How do you get a nanobody to hold a stretch of β-sheet where aromatic and aliphatic side chains lie right beside charges of both signs? Covering the greasy parts means taking water away from their polar neighbours, which then need new partners. That is the problem posed by our target, the H/ACA RNA-protein complex component Gar1 from Methanococcales.

Here is the target: MKKIKILHKTPKGRIIGRTDRQPPLNAIVFLKTGDKTKLGKIYDVFGPVNKPYVEIIPFNSKVGSRALEVGEAIISDAKRGQKKRYKKRSR

And here is the starting nanobody: EVQLVESGGGLVQPGGSLTLSCAASGFTFGDYRDAWYRQAPGKKRELVAGITTSDFPYYMDSVKGRFTISRDNAKNSVYLQMNSLRAEDTAVYYCARKDFVEQQQGRDADSWGQGTLVTVSS

Modelled complex:
């Protein structure tokens, strides 16, 4: 399951969560709500391999704060890694 | 040119306390995750504790509640306060730093110290 339990919002506004597998960096994360509001992107994955922490940079501070209220988020599927354009790549 | 130097290791009784320090030098502006790892004789190096780019501390279950990581950016230093030490905490402790601005993703750390020995013995 690609679910993230939301644990904490850091002073820099980053969202800390925990999940049961290694998610891809830069994956889009959604709040676990009916409308699937976009939360932000995975910035770092750390801690135990089998239950890692994730650090998410939220798209704005309002959705970051709402993440704490909702308590859960969903990682976008693996197909997102093929669609994303990162600044460091040349075309 | 970049360097991490650990200090503060030594011999301590079970139940005792010890503070490890890690001095960083040669690093420019960056977004760093810092961590302490340890390696006991005959064992693999394991993560102990870390502090994220956003100053969120995290701990392995074996040390949670006994160890506290902190970072002082003005002194360019990372600390590990170790309390209620046990024989199984005996290891060489390494400071490690991952640079999210200048280094490639996918590695545990980009820089490592040489280590400081902690021995917990009666």
């Amino acid at each position: 399951m690609k679910k993230i339990k939301i644990l904490h919002k850091t002073p820099k506004g980053r969202i800390i969560g925990r999940t049961d597998r290694q998610p891809p960096l830069n994956a889009i994360v959604f709040l676990k709500t009916g409308d699937k509001t976009k939360l932000g992107k995975i910035y770092d994955v750390f801690g135990p391999v089998n239950k890692p922490y994730v650090e998410i940079i939220p798209f704005n501070s309002k959705v970051g704060s709402r993440a704490l209220e909702v308590g859960e988020a969903i990682i976008s599927d693996a197909k997102r890694g093929q669609k994303k354009r990162y600044k460091k790549r040349s075309r | 040119e970049v360097q991490l130097v650990e200090s503060g290791g030594g011999l301590v009784q079970p139940g005792g306390s010890l503070t490890l320090s890690c001095a960083a030098s040669g690093f420019t502006f960056g977004d760093y995750r810092d961590a302490w790892y340890r390696q006991a004789p005959g064992k693999k190096r394991e993560l102990v504790a870390g502090i994220t780019t956003s100053d969120f501390p995290y701990y392995m279950d074996s040390v949670k509640g006994r160890f506290t990581i902190s970072r002082d950016n003005a002194k360019n230093s990372v600390y590990l306060q170790m309390n209620s030490l046990r024989a199984e905490d005996t290891a060489v402790y390494y400071c490690a730093r991952k640079d999210f601005v200048e280094q490639q993703q996918g590695r545990d750390a980009d820089s490592w110290g040489q280590g400081t020995l902690v021995t917990v013995s009666s």

Numbering runs sequentially along each chain, with no antibody scheme. Every structure and binding effect here is computed, so experiments could tell a different story. We compare each variant with the parent sequence, meaning the best design so far.

## R33→N

If we make R33→N in the binder's CDR1, the parent sequence is predicted to remain the better binder. The arginine forms a salt bridge with target D44 and rests against target F46. With asparagine, the complex has no reliable modelled arrangement. A short, neutral amide probably cannot replace that charge pair.

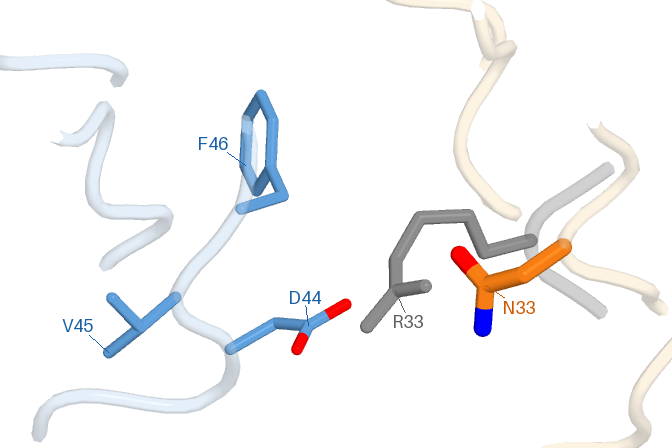
R33→N beside target D44, V45 and F46, with the old side chain gray, the new one orange and target residues blue. In every panel, a dashed line is a polar contact in that particular model; the description keeps to bonds found in a majority of the models.

## R33→S

The R33→S variant, set against the parent sequence, is a weaker predicted binder. Again the nanobody cannot be placed with confidence. Serine, like asparagine, lacks both the reach and the charge that arginine offers target D44, so we keep R33.

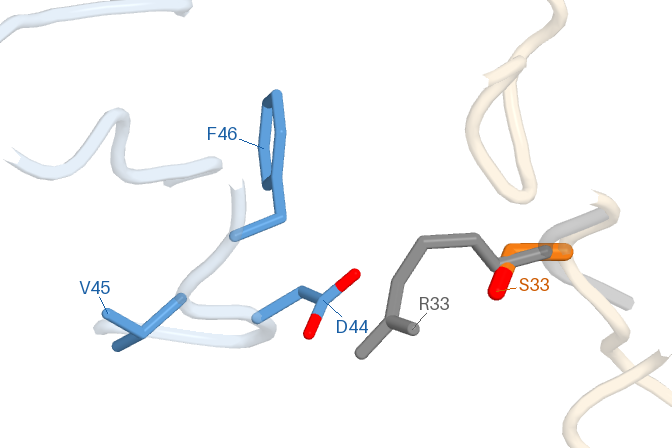
R33→S laid onto the parent's pose, near target D44, V45 and F46.

## F56→S

With F56→S in CDR2, the modelled association seems to deteriorate. The phenyl ring lies across target H8, T10, I16, F46 and Y53. The variant's pose is uncertain, but a small polar residue would presumably leave much of this largely nonpolar patch uncovered.

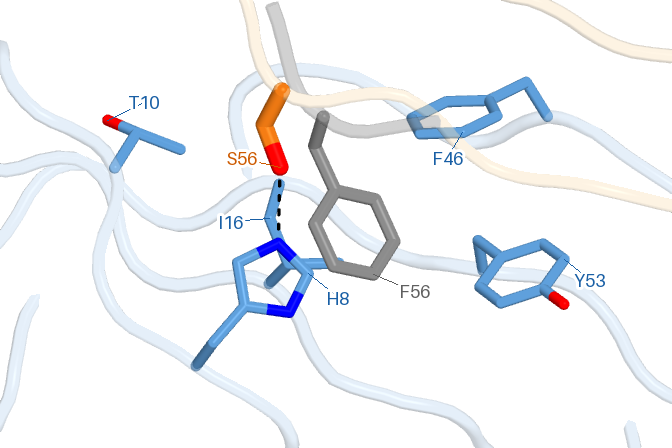
F56→S with target H8, T10, I16, F46 and Y53.

## F100→L

Predicted binding with F100→L in CDR3 improves. Leucine sits against target Y43 and D44, just as phenylalanine does, while binder D31 gains packing against that same tyrosine. Perhaps the smaller side chain lets the loops settle more comfortably around it. We carry L100 forward.

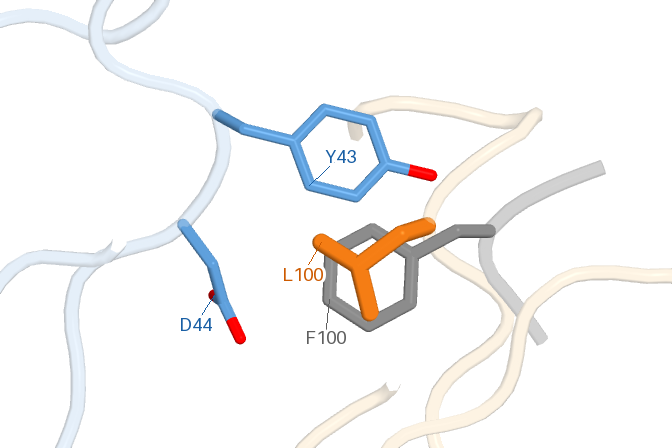
F100→L beside target Y43 and D44.

## S54→Q and Q105→I

If we combine S54→Q in CDR2 with Q105→I in CDR3, the parent sequence is expected to be the better binder by far. Binder S54 hydrogen-bonds to target T10 and E55 and nestles against target K12 and R14, while binder Q105 touches target L25. The variant gives no dependable pose. Glutamine may be too long for the serine's niche, but we cannot separate the two mutations.

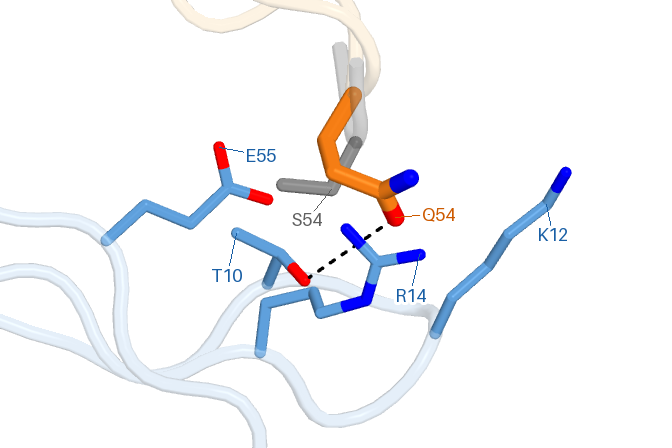
S54→Q among target T10, K12, R14 and E55.

## L100→H

Set against the parent sequence, the L100→H variant is computed to bind more weakly. Histidine keeps the packing on target Y43 and D44 and even adds a hydrogen bond to that tyrosine's backbone. So why the loss? Possibly the new bond fails to repay the cost of stripping water from a polar ring.

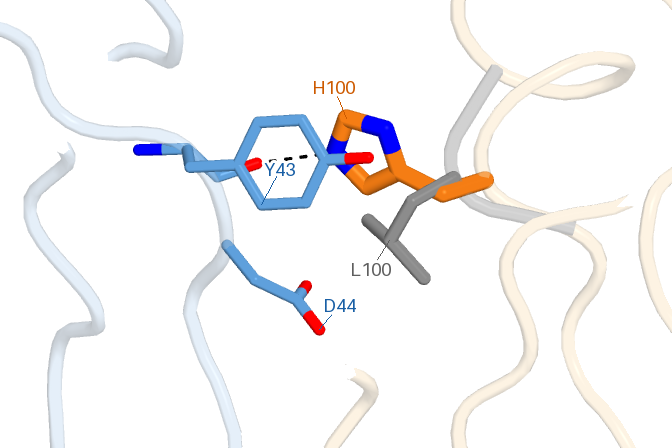
L100→H beside target Y43 and D44.

## F56→I and L100→R

With F56→I and L100→R together, the predicted association seems to weaken. In the parent, binder F56 now rests on target H8 and I16; isoleucine meets target T10, I16, F46 and E55. The new arginine keeps leucine's contact with target Y43 but loses target D44, despite their opposite charges.

The whole pose shifts. Binder D61 gains a salt bridge to target R18, and binder K64 a hydrogen bond to target Y53. Meanwhile, binder D31 lets go of target Y43, and binder R33 leaves target F46. The trade appears unfavorable, though neither mutation can be blamed alone.

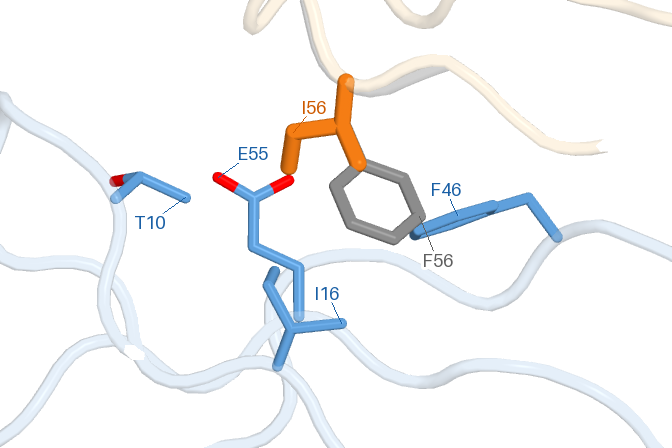
F56→I with target T10, I16, F46 and E55, the parent binder laid onto the new pose.

## S54→N

Modelled binding with S54→N worsens. Asparagine preserves the hydrogen bonds to target T10 and E55 but no longer presses against target R14. Next door, binder T53 loses its hydrogen bonds to target R14 and E55. The larger side chain apparently satisfies itself at its neighbour's expense.

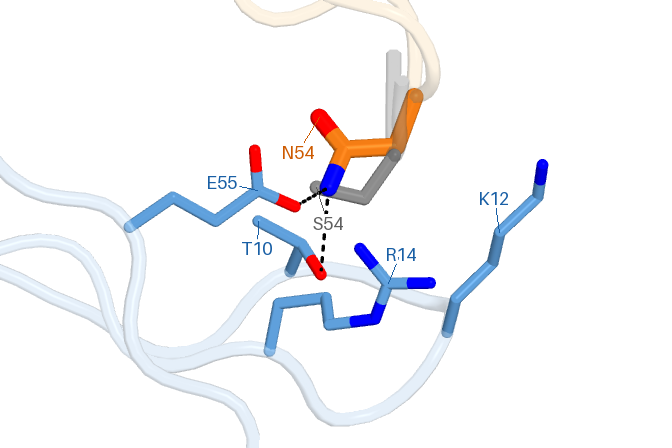
S54→N among target T10, K12, R14 and E55.

## D31→V

If D31→V goes ahead in CDR1, the parent sequence is predicted to stay the stronger binder. Aspartate makes a salt bridge to target R14 and both hydrogen-bonds to and touches target Y43. Valine can supply neither polar interaction, which may be why no convincing pose emerges.

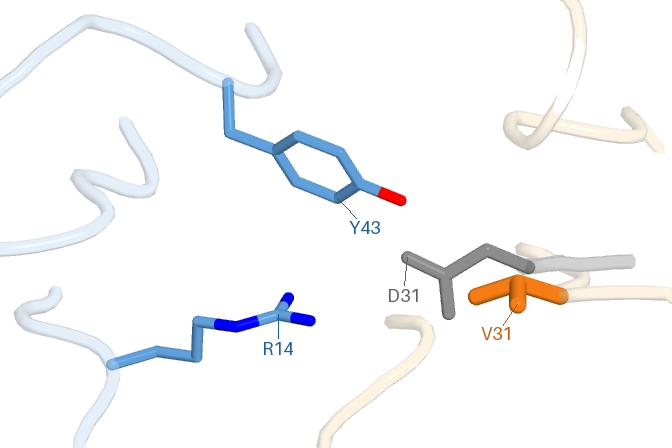
D31→V near target R14 and Y43.

## T52→S

The T52→S variant in CDR2, set against the parent sequence, is a far stronger predicted binder. Both residues lie against target F46, so the contacts do not explain the gain. Removing threonine's methyl group might relieve crowding, but that is only an inference. S52 joins L100 in the parent sequence.

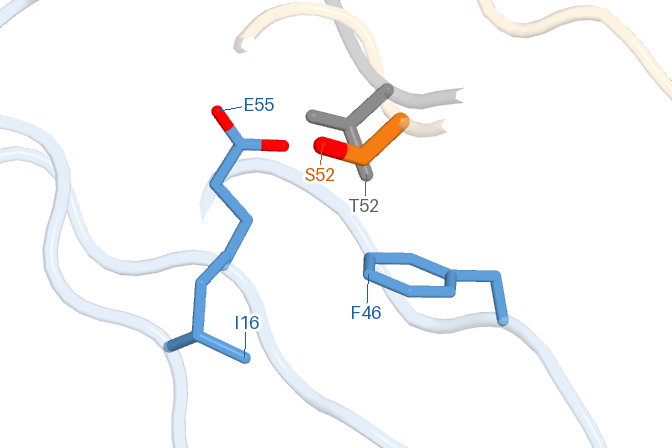
T52→S with target I16, F46 and E55.

## S52→G and L100→G

With S52→G and L100→G, the computed association seems to deteriorate sharply, and the binder's placement becomes uncertain. We remove the serine that touches target F46 and the leucine that covers target Y43 and D44. Lost packing and floppier loops could both contribute, and either mutation might dominate.

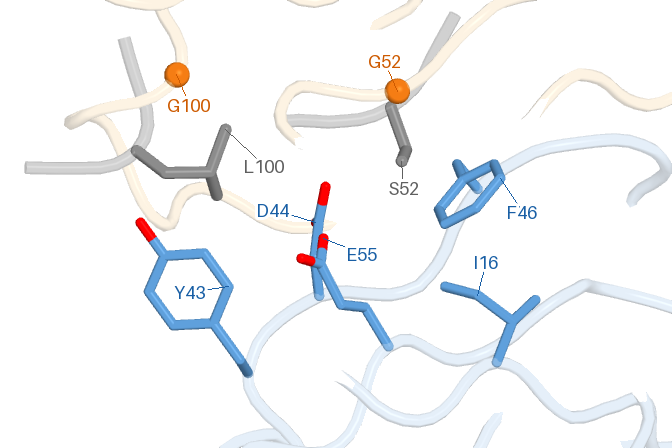
S52→G and L100→G with target I16, Y43, D44, F46 and E55.

## R33→Y

Predicted binding with R33→Y worsens greatly. Arginine lies along target D44 and F46 and pairs with the aspartate's charge; tyrosine yields no trustworthy pose. Bulk alone is apparently insufficient. Asparagine, serine and tyrosine all lack the positive charge, which points to the salt bridge as the important feature.

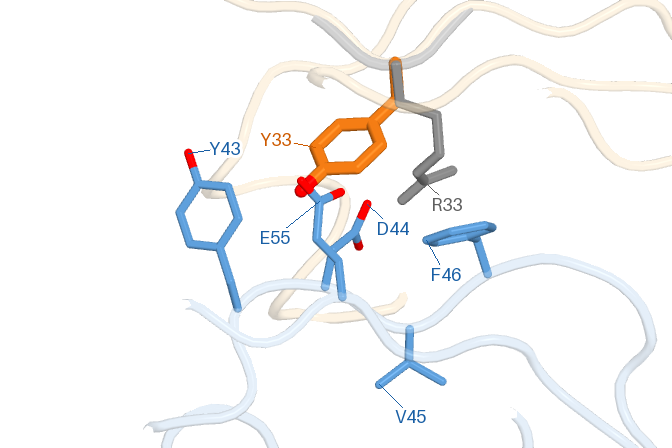
R33→Y laid onto the parent's pose, near target Y43, D44, V45, F46 and E55.

## Y58→V

If we make Y58→V in CDR2, the parent sequence is expected to bind far better. Tyrosine spans target F46, G47 and Y53. Valine reaches both aromatics but misses the glycine, and binder M60, in the framework, loses target P48. A broad ring probably suits the flat surface that a glycine leaves open.

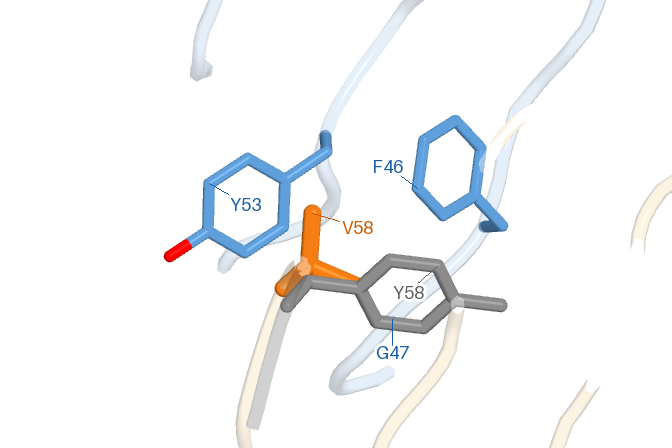
Y58→V against target F46, G47 and Y53.

## T53→S and A109→G

The variant with T53→S in CDR2 and A109→G in CDR3 is a stronger predicted binder than the parent sequence. Serine keeps threonine's backbone hydrogen bond with target K12 and its hydrogen bonds to target R14 and E55, giving up only the packing on target Y43. Binder position 109 has no lasting target contact before or after.

Elsewhere, CDR3 changes its grip. Binder Q105 releases target L25, binder Q103 takes up that leucine and hydrogen-bonds to target D44, and binder Q104 meets target Y43. Glycine may help the loop rearrange, but the credit belongs to the pair, and we carry both forward.

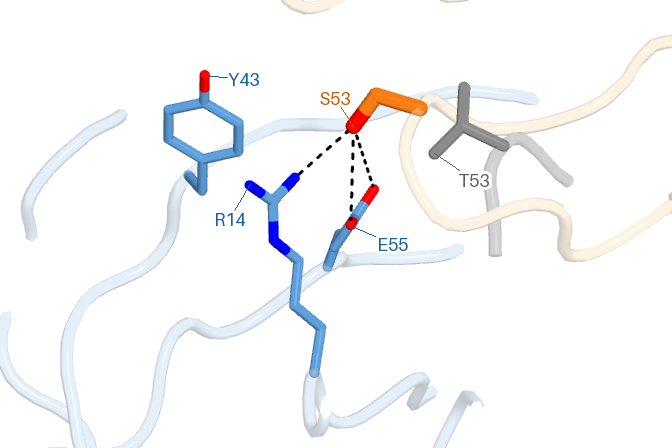
T53→S with target R14, Y43 and E55.

## R107→K

With R107→K in CDR3, the modelled association seems to hold. Neither side chain engages the target consistently, and the charge is unchanged. With nothing gained, the parent sequence keeps its arginine.

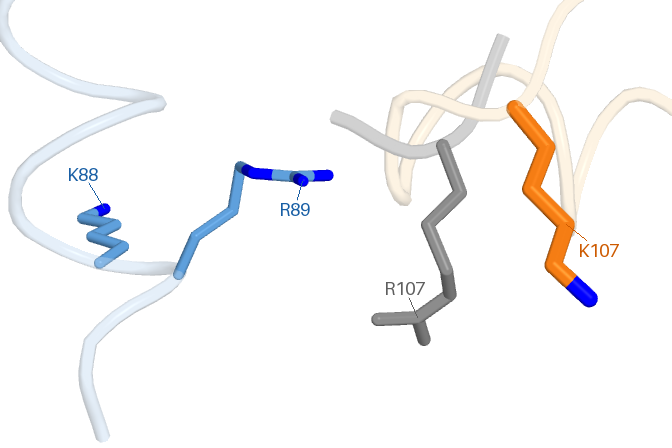
R107→K, shown with target K88 and R89.

## F56→H

Computed binding with F56→H becomes much worse. Phenylalanine here touches target H8, I16 and Y53. Histidine keeps those, adds target F46 and hydrogen-bonds to target H8. But binder S54 loses its hydrogen bond to target T10 and its packing on target K12 and R14. A polar ring may suit this patch poorly and unsettle the loop.

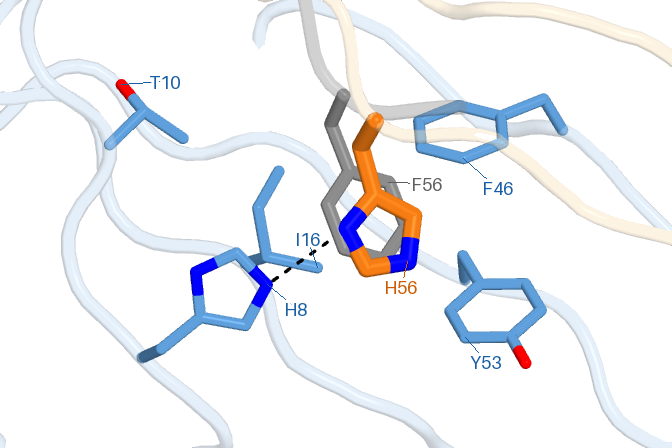
F56→H with target H8, T10, I16, F46 and Y53.

## R107→G

If R107→G goes ahead, the variant is predicted to roughly match the parent sequence. Glycine, like arginine, makes no persistent target contact, so even the charge here seems dispensable. The parent stays as it is.

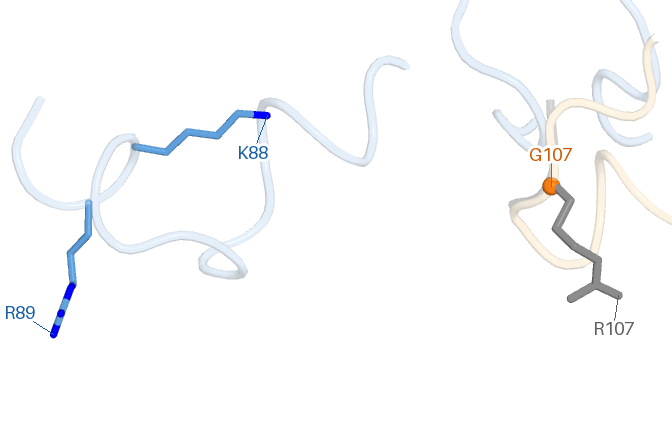
R107→G, shown with target K88 and R89.

## S54→K

The S54→K variant, set against the parent sequence, is a far weaker predicted binder. Lysine still touches target T10, K12 and R14, but it forfeits serine's hydrogen bonds and brings a positive charge close to that arginine. Target K12 also loses its salt bridge with binder D31 and its backbone hydrogen bond with binder S53. Repulsion probably compounds the size problem suggested by asparagine.

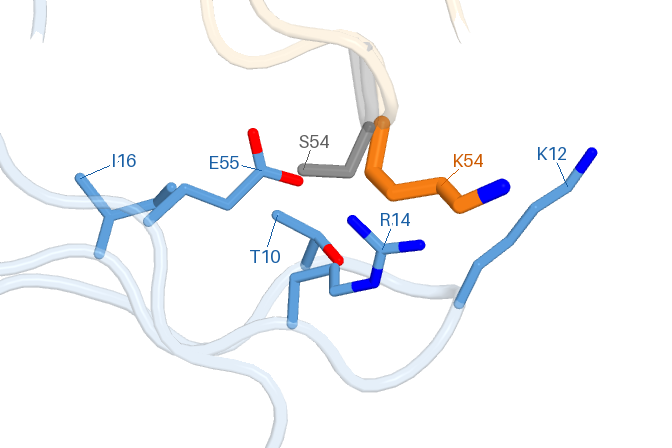
S54→K among target T10, K12, R14, I16 and E55.

## The resulting design

Our best design carries T52→S, T53→S, F100→L and A109→G. It is predicted to bind far better than the start, with a confidently modelled interface.

Here is its sequence: EVQLVESGGGLVQPGGSLTLSCAASGFTFGDYRDAWYRQAPGKKRELVAGISSSDFPYYMDSVKGRFTISRDNAKNSVYLQMNSLRAEDTAVYYCARKDLVEQQQGRDGDSWGQGTLVTVSS

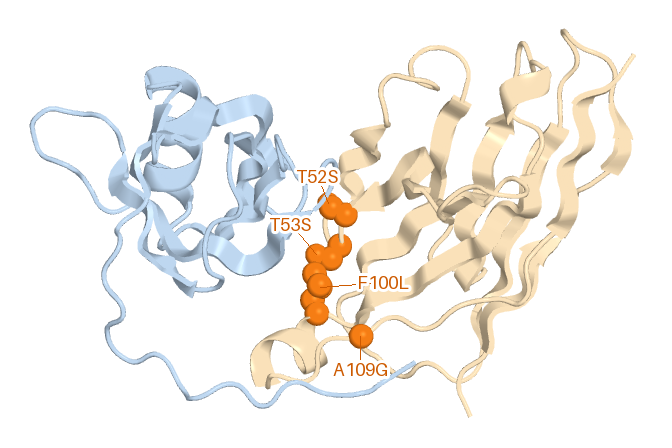
The whole final complex, with the target pale blue, the binder pale orange and side chains that differ from the start as orange spheres.

So what does Gar1 want? In CDR1, the predictions favor complementary charges: binder D31 for target K12 and R14, and binder R33 for target D44. In CDR2, they favor small serines, with binder S52 against target F46, and binder S53 and S54 hydrogen-bonding around target E55, although S53 is tested only alongside G109. Beside these belong the aromatic rings of binder F56 and Y58, which together cover target H8, I16, F46, G47 and Y53.

In CDR3, they favor leucine at position 100 against target Y43 and D44, with binder Q103 and Q104 reaching target L25 and N26. Binder position 107 tolerates both changes tried. The predictions advise against neutralizing the CDR1 charges, replacing the CDR2 rings with small or more polar residues, and enlarging binder position 54, especially with a positive charge.